# Reading an antibody interface with a nitrite reductase subunit

The target, the small subunit of nitrite reductase (NAD(P)H) from Streptomycetaceae: MTAPTAPARTLVEIHDGTTWVPVVAYEELTPGRGVPVLLGTEQIALYRDTAGRLYALDHRDPFSGAYVMARGLLGSRAGVPVVASPMYKQAFDLRTGECLDEEGGPEGTSARLRVWPVRTGPGPGPGPA

The starting antibody Fv: VH: QVQLQESGPGLVKPSETLSLTCTVSGFSVSDYNLHWVRQAPGKGLEWLGVILWLGFTFYNTPFTSRLTISVDTSKNQFSLKLSSVTAADTAVYYCARAEGGVMAHWGQGTLVTVSS VL: EIVLTQSPDFQSVTPKEKVTITCRASQSVLDRLHWYQQKPDQSPKLLIKHASTLQSGIPSRFSGSGSGTDFTLTINSLEAEDAATYYCQQDYNGRTTFGQGTKLEIK

Computed backbone of the complex, before any changes:
């Protein structure tokens, strides 16, 4: 049995509440940046930080209603990993989705982003180009 | 101490490009959302667009093909270019700094007349 | 595009009266609705942010209320200096629009 000529791709999977869904190959994610992904009808901001850790949060900015969070600025605040919205600058804890700058959203809505469980695992990823 | 000041030609010929600069002091242009708003004589306020603190732009729909907003961090300025102008583009043009989506600081405005 | 429709377009008012100006949005803007005052030959001045929050330095006779689609600016004892044009502005979804304006004159 000869080994494949290309390495197996590592997939990023997000849990949709029922099952783990492959969304992208890990190697396609740029360290320090996010990308928007679809999970059914849900738009999710998927981030890979500079250390290679993965986070998945809602793509919708709760303060503006705009789907922009994947384009946010990754960083840290007092050791807490955060993403700052490109719209109005609110920072969100990448691990909990909690907004660090304001306690509530418009009309009393939650300022917290939903956190989506995310992992890597083997699976049928994109093959060699 | 926050100040914004519009500058540029007061007269522009039809079909040419209107170009304005907003010079700011008391803050960095890279830290805030920055807007252009205009007001035709005797008319209401019309939003043109915004450049966000991370450099993304949103333009009012009628202007998407003609409008460019840009930032020059080294000069602490941001700019408006509006191409293919007509007499309908005659207005007072304001630059404004937003805090969130709220325009709390405005320039004094500059009148631009489009005439042959 | 979110359209803001103000009412009335114009009102002639007596000093010390209570004045109410409305702004109706074509779809919900949550609380992302702000009020400005503009006097002749001047830049707009922020009065109220986020529907009901009074801007620092603005007299307490000004107040705002509402959410969703229906908003109100109230001047509780009009002074002569309040003669101006008033605009509502929304910033929902990153795109801003202004209402058409309401001009107040003093009788």
């Amino acid at each position: 049995m000869t080994a494949p000529t290309a390495p197996a791709r590592t997939l990023v999977e997000i849990h949709d509440g029922t099952t783990w869904v492959p969304v992208v190959a890990y190697e396609e994610l740029t360290p320090g940046r996010g990308v928007p992904v679809l999970l059914g009808t849900e738009q999710i901001a998927l981030y890979r930080d500079t250390a290679g850790r993965l986070y998945a949060l809602d793509h919708r900015d709760p303060f503006s209603g705009a789907y922009v969070m994947a384009r946010g600025l990754l960083g840290s605040r007092a050791g807490v990993p955060v993403v700052a919205s490109p719209m109005y600058k609110q920072a969100f804890d990448l691990r909990t989705g909690e907004c660090l700058d304001e306690e509530g959203g418009p009309e009393g809505t939650s300022a917290r982003l939903r956190v989506w469980p995310v992992r890597t695992g083997p699976g049928p990823g994109p093959g060699p180009a | 101490q926050v100040q914004l000041q519009e500058s540029g030609p007061g007269l522009v010929k039809p079909s040419e490009t209107l170009s304005l600069t907003c010079t700011v002091s008391g803050f960095s242009v890279s830290d805030y959302n920055l807007h252009w708003v205009r007001q035709a004589p005797g008319k209401g306020l019309e939003w043109l667009g915004v450049i966000l603190w991370l450099g993304f732009t949103f333009y009012n729909t009628p202007f998407t093909s003609r409008l460019t907003i840009s930032v020059d961090t080294s000069k602490n300025q941001f700019s408006l270019k509006l191409s293919s102008v007509t007499a309908a583009d005659t207005a007072v043009y304001y630059c404004a700094r937003a805090e969130g989506g709220v325009m709390a600081h405005w320039g004094q405005g500059t009148l631009v007349t489009v005439s042959s | 595009e979110i359209v803001l429709t103000q009412s009335p377009d114009f009102q002639s008012v007596t000093p010390k009266e209570k004045v109410t100006i409305t702004c109706r949005a074509s779809q919900s803007v949550l609380d992302r609705l702000h009020w400005y005052q503009q006097k002749p030959d001047q830049s707009p001045k922020l009065l109220i942010k986020h529907a009901s929050t009074l801007q620092s330095g603005i007299p307490s006779r000004f107040s705002g209320s509402g959410s969703g689609t229906d908003f109100t600016l109230t001047i509780n004892s009009l002074e002569a200096e309040d003669a101006a044009t008033y605009y509502c502005q929304q910033d929902y979804n990153g795109r801003t629009t202004f209402g058409q304006g309401t001009k107040l004159e003093i009788k």

The site is mostly loops, including R60, P62 to V68, R71, P86 to Y88, P106 and E107, with L73, A84, S85 and K89 on strands. Binder residues carry HC (heavy chain) or LC (light chain), target residues have no prefix, and numbering is sequential along each chain.

All structures and outcomes here are computed, with no experimental check. The baseline is the best design so far, initially the starting Fv, which has no reliable placement on the target.

## Trial 1

Problem: Would you expect HC D31I to give a stronger or weaker binder?

Solution: Weaker, by prediction, so the baseline stays. This CDR-H1 position trades a charge for a hydrophobic branch, but neither design docks reliably, so contacts cannot explain the result.

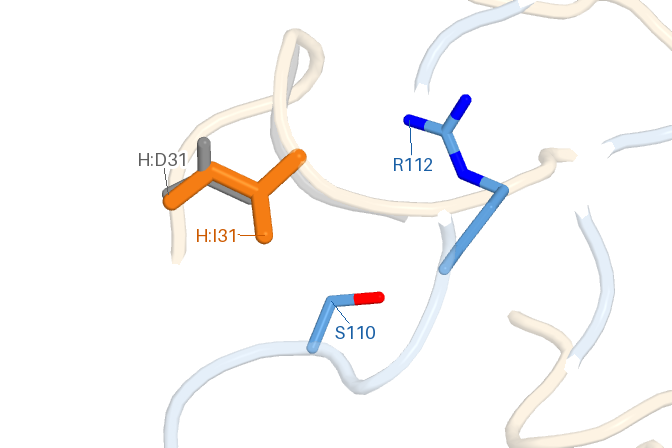
HC D31I with target S110 and R112, the old binder laid onto the new pose (old side chain gray, new orange, target blue). The close-ups each come from a single predicted structure, whose polar contacts are dashed; some don't hold up in repeat predictions, and the text doesn't count them.

## Trial 2

Problem: Is HC G101P/LC D31N affinity-enhancing, affinity-reducing or affinity-neutral?

Solution: Strongly affinity-enhancing, as modelled, and it becomes the baseline. A defined complex appears, with HC P101 in CDR-H3 against Y88 and LC N31 in CDR-L1 against P106 and E107. Proline may stiffen its loop, and asparagine may relieve repulsion from E107, but their contributions cannot be separated.

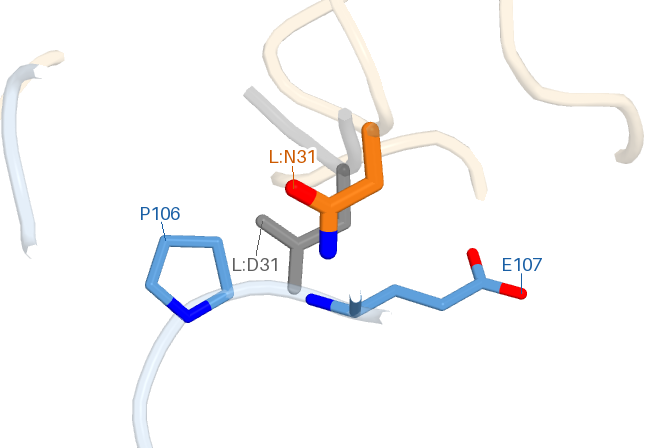
LC D31N with target P106 and E107.

## Trial 3

Problem: Would you rate HC N33V/L52R positive, negative or null for affinity?

Solution: Very negative, by prediction. In the baseline, HC N33 in CDR-H1 hydrogen-bonds to the M87 backbone, while HC L52 in CDR-H2 rests against that methionine. The variant has no settled placement, perhaps because valine cannot make the bond and arginine brings charge to a hydrophobic contact.

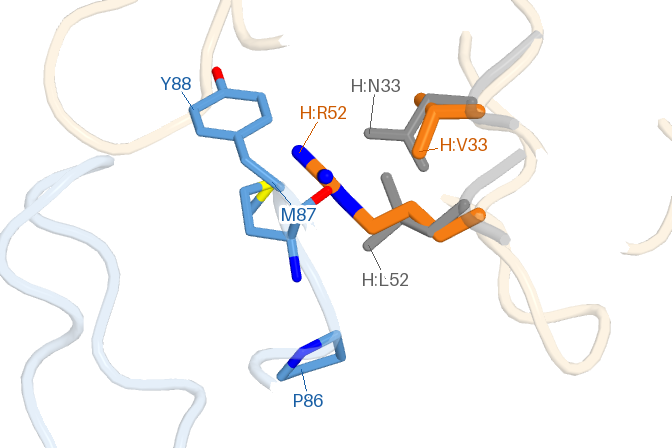
HC N33V/L52R laid onto the earlier pose, with target P86, M87 and Y88.

## Trial 4

Problem: Is HC F56E worse at binding than the baseline?

Solution: No, it is predicted to be about equivalent, and the baseline stays. This CDR-H2 phenylalanine lies against R71 and P86. Glutamate keeps the R71 contact and adds a salt bridge to it but leaves P86, apparently an even exchange.

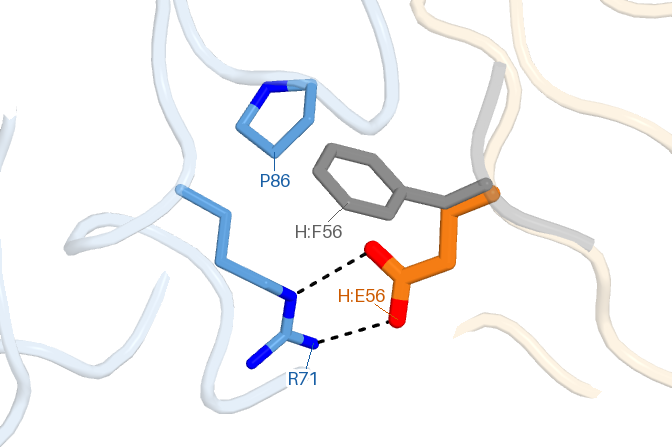
HC F56E with target R71 and P86.

## Trial 5

Problem: Does HC N33T make a stronger or weaker binder?

Solution: Much weaker, as computed. The complex loses definition, and with it the hydrogen bond to M87. Threonine is polar but shorter than asparagine, so reach and geometry probably matter here.

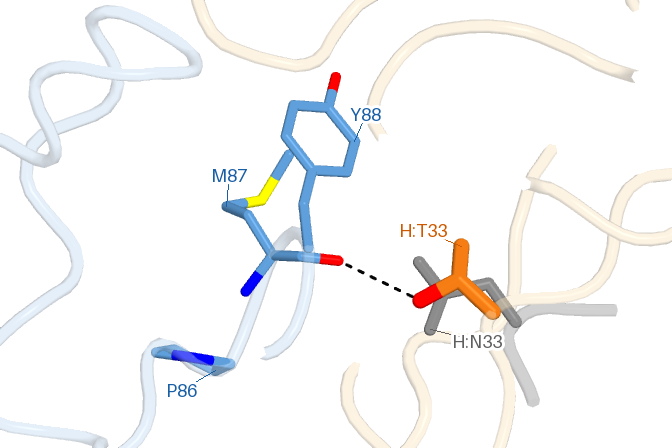
HC N33T with target P86, M87 and Y88.

## Trial 6

Problem: How would you categorise the effect of HC G100Y/P101F on affinity?

Solution: Sharply affinity-reducing, by prediction. In the baseline, HC G100 grazes Y88 and HC P101 sits against it. With two aromatic rings there, no dependable pose emerges, which suggests crowding or a reshaped CDR-H3.

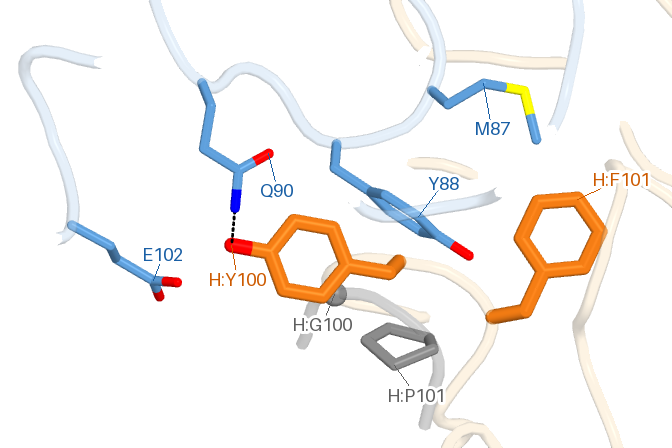
HC G100Y/P101F with target M87, Y88, Q90 and E102.

## Trial 7

Problem: Is HC F56D/LC T96W positive, negative or null for affinity?

Solution: Positive, as modelled, and both substitutions join the baseline. HC D56 exchanges the P86 contact for a salt bridge with R71. In CDR-L3, LC T96 has no consistent partner, whereas tryptophan reaches M87 and Y88. The neutral result with glutamate in trial 4 suggests that the added ring matters, but neither substitution is tested alone.

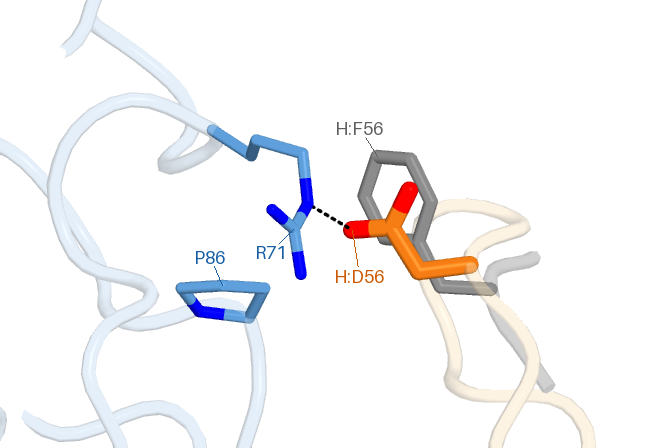
HC F56D with target R71 and P86.

## Trial 8

Problem: Does HC D56S/LC Y92F bind less well than the baseline?

Solution: Yes, it is predicted to be worse. HC S56 lacks the salt bridge and only brushes R71, while either ring at LC 92 in CDR-L3 skims R60 and S64. The lost charge is the likelier cause, though the missing tyrosine hydroxyl may contribute.

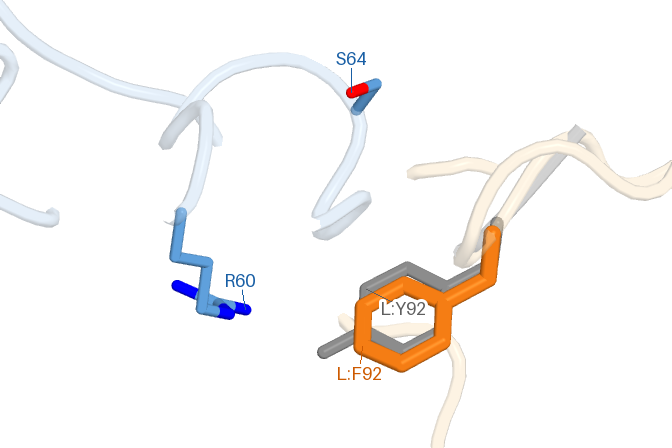
LC Y92F with target R60 and S64.

## Trial 9

Problem: With HC N33D/P101A, would you call the binder stronger or weaker?

Solution: Far weaker, by prediction, with no reliable docking. Aspartate cannot donate a hydrogen bond, as HC N33 may do to the M87 backbone, and alanine offers Y88 less surface than proline. Either could be responsible.

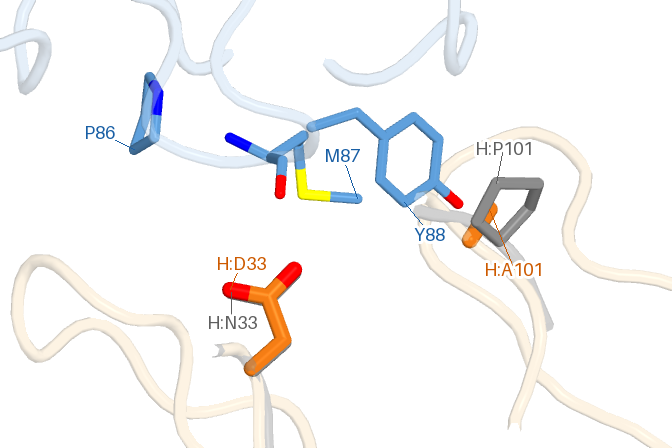
HC N33D/P101A laid onto the earlier pose, with target P86, M87 and Y88.

## Trial 10

Problem: Does HC N33Y enhance affinity, reduce it or leave it alone?

Solution: It greatly reduces predicted affinity, and the placement becomes uncertain. A large ring probably cannot fit where the amide meets the M87 backbone. Both smaller and larger replacements fare badly, pointing to a precise fit for asparagine.

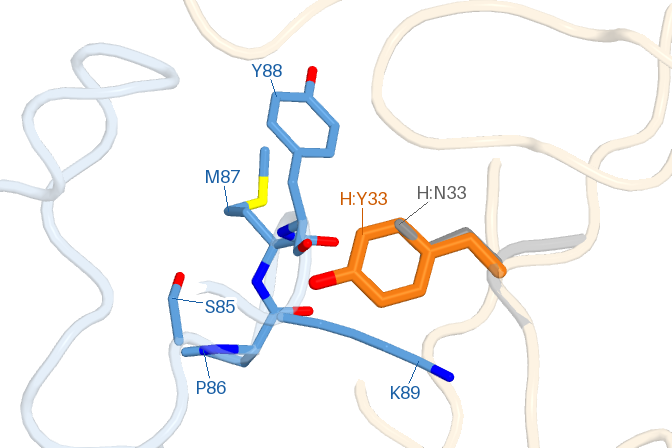
HC N33Y laid onto the earlier pose, with target S85 to K89.

## Trial 11

Problem: How would you rate HC W53Y for affinity: positive, negative or null?

Solution: Negative, as computed. This CDR-H2 tryptophan covers L73, A84, P86 and K89 and hydrogen-bonds to the backbones of S85 and P86. Tyrosine gives up L73, A84 and the bond to P86. New contacts elsewhere, LC L30 with P106 and LC R32 with F63, apparently cannot compensate for the smaller ring.

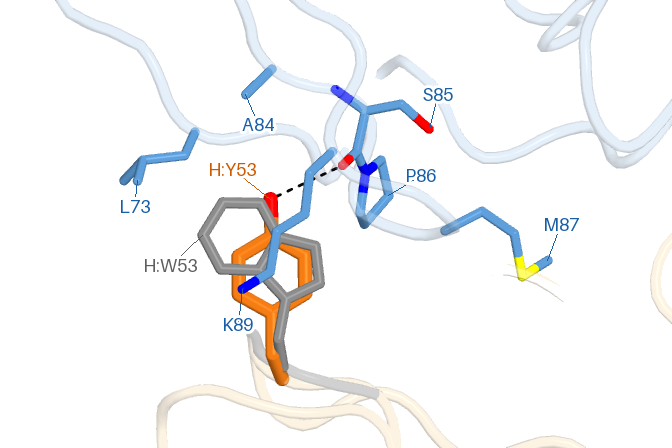
HC W53Y with target L73, A84, S85, P86, M87 and K89.

## Trial 12

Problem: Is HC P101L/LC Y92R a poorer binder than the baseline?

Solution: Yes, far poorer in the prediction, and without a clear pose. Leucine removes proline's backbone constraint beside Y88, while arginine puts positive charge where tyrosine lightly meets R60 and S64. A looser loop and repulsion from R60 are both plausible.

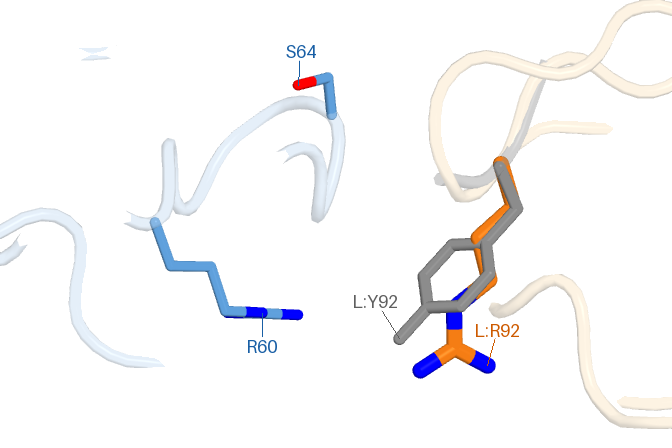
LC Y92R laid onto the earlier pose, with target R60 and S64.

## Trial 13

Problem: Would HC D56F/LC N93E strengthen or weaken binding?

Solution: It weakens modelled binding. HC F56 regains P86 but forfeits the R71 salt bridge. LC E93 in CDR-L3 keeps asparagine's backbone-to-backbone hydrogen bond with S64 and adds contact with G65. The cost may lie in the lost bridge or in the new light-chain charge.

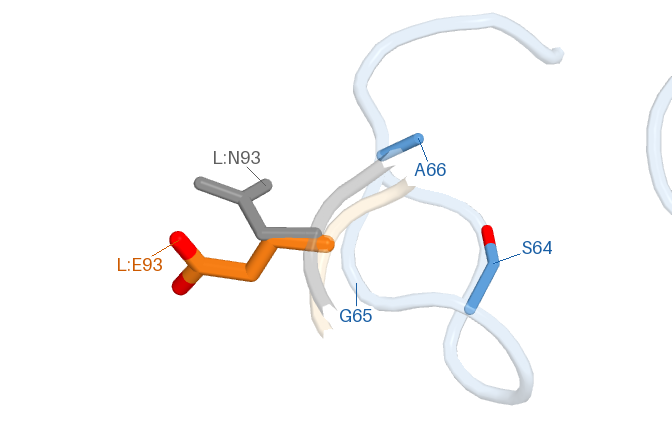
LC N93E with target S64, G65 and A66.

## Trial 14

Problem: Is HC W53L affinity-enhancing, affinity-reducing or affinity-neutral?

Solution: Severely affinity-reducing, by prediction. Tryptophan's broad contact around P86 gives way to an unresolved complex. Since tyrosine preserves the pose and leucine does not, this patch seems to need a wide ring capable of hydrogen bonding.

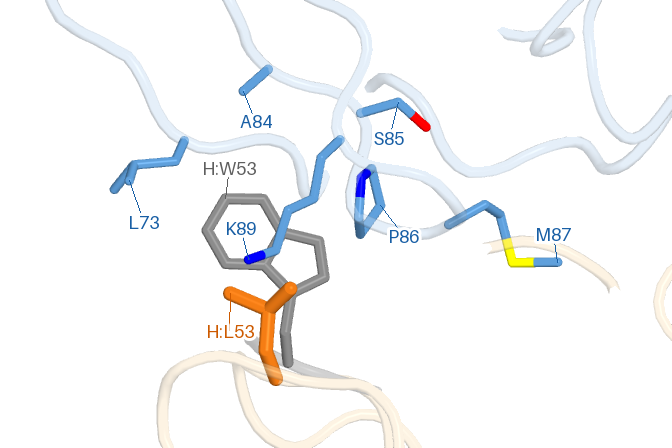
HC W53L laid onto the earlier pose, with target L73, A84, S85, P86, M87 and K89.

## Trial 15

Problem: Do you rate HC L54S/LC R32Y positive, negative or null for affinity?

Solution: Negative, as modelled. HC S54 in CDR-H2 stays against P86 and hydrogen-bonds to its backbone, but loses leucine's contacts with G72 and L73. LC Y32 in CDR-L1 bonds to the backbone of P62 instead of F63, keeps S64, and leans on F63 and P106. Losing leucine's hydrophobic surface or arginine's charge may outweigh these additions.

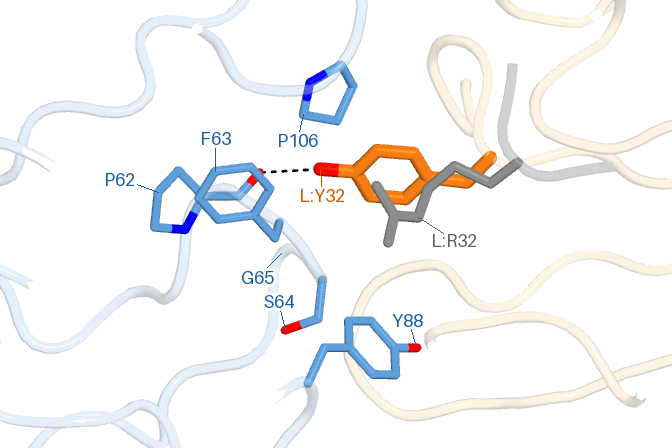
LC R32Y with target P62 to G65, Y88 and P106.

## Trial 16

Problem: Is LC L30G worse at binding than the baseline?

Solution: No, it is predicted to be far better, and it becomes the baseline. Leucine lies against E107, whereas glycine only skims P106 and E107. The gains are nearby: LC N31 forms a backbone-to-backbone hydrogen bond with P106, LC R32 meets P106, and LC Y92 meets G65. Glycine's small size and flexibility probably let CDR-L1 settle closer.

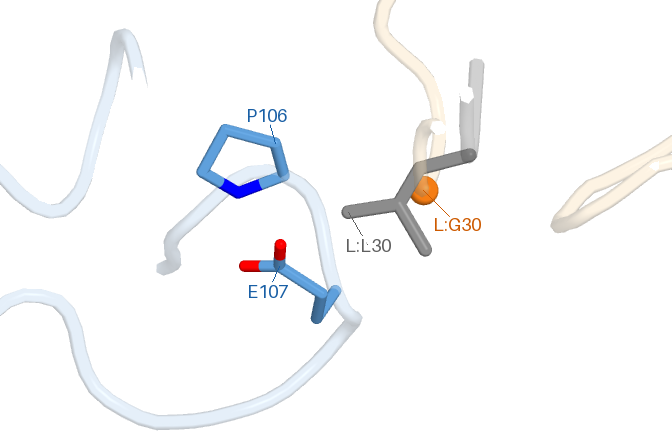
LC L30G with target P106 and E107.

## Trial 17

Problem: Does HC G100Y/LC D91F give a stronger or weaker binder?

Solution: Much weaker, by prediction, with no trustworthy placement. In the baseline, HC G100 grazes Y88 and LC D91 in CDR-L3 hydrogen-bonds to it. Phenylalanine cannot supply that bond, and either new ring may crowd Y88.

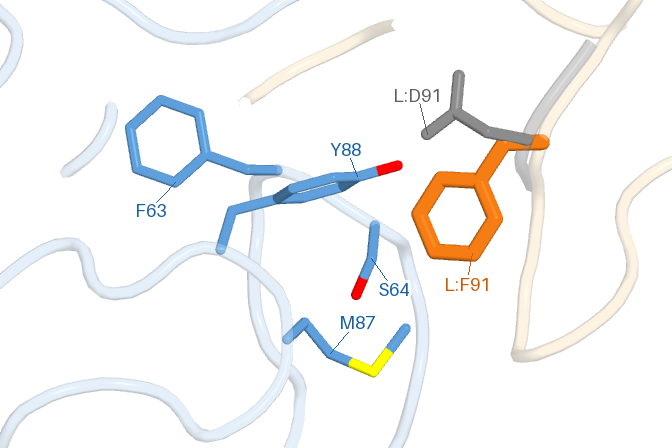
LC D91F with target F63, S64, M87 and Y88.

## What the target asks of a binder

The best design is that of trial 16. It carries HC F56D/G101P and LC L30G/D31N/T96W, ranks far above the start, and has a confidently predicted interface.

Its sequence: VH: QVQLQESGPGLVKPSETLSLTCTVSGFSVSDYNLHWVRQAPGKGLEWLGVILWLGDTFYNTPFTSRLTISVDTSKNQFSLKLSSVTAADTAVYYCARAEGPVMAHWGQGTLVTVSS VL: EIVLTQSPDFQSVTPKEKVTITCRASQSVGNRLHWYQQKPDQSPKLLIKHASTLQSGIPSRFSGSGSGTDFTLTINSLEAEDAATYYCQQDYNGRWTFGQGTKLEIK

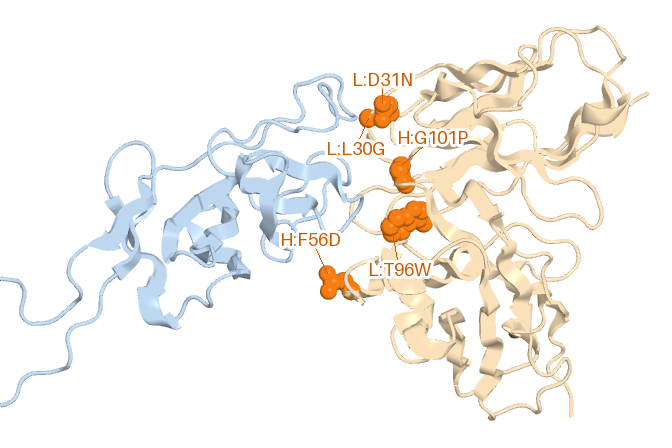
The whole final complex, target pale blue and binder pale orange, with side chains that differ from the start as orange spheres.

The predictions favor a close fit around P86, M87 and Y88. HC W53 and HC L54 supply a broad ring and a hydrophobic neighbour over L73 and P86. HC L52 and HC F58 give M87 nonpolar surface, while the amide of HC N33 bonds to its backbone. Y88 takes the compact HC P101, the large LC W96 and a hydrogen bond from LC D91.

Around this centre, they favor aspartate at HC 56 facing R71 and glycine at LC 30, with LC N31 against P106 and LC R32 forming a salt bridge with E107 despite the nearby positive charge of R60. Backbone hydrogen bonds tie P62 and F63 to LC R32, and S64 to LC N93.

They argue against replacing HC N33 or shrinking HC W53. On the evidence of paired substitutions only, they also discourage bulk at HC 100 and HC 101, arginine at HC 52 or LC 92, and removing the polar partner of Y88 at LC 91.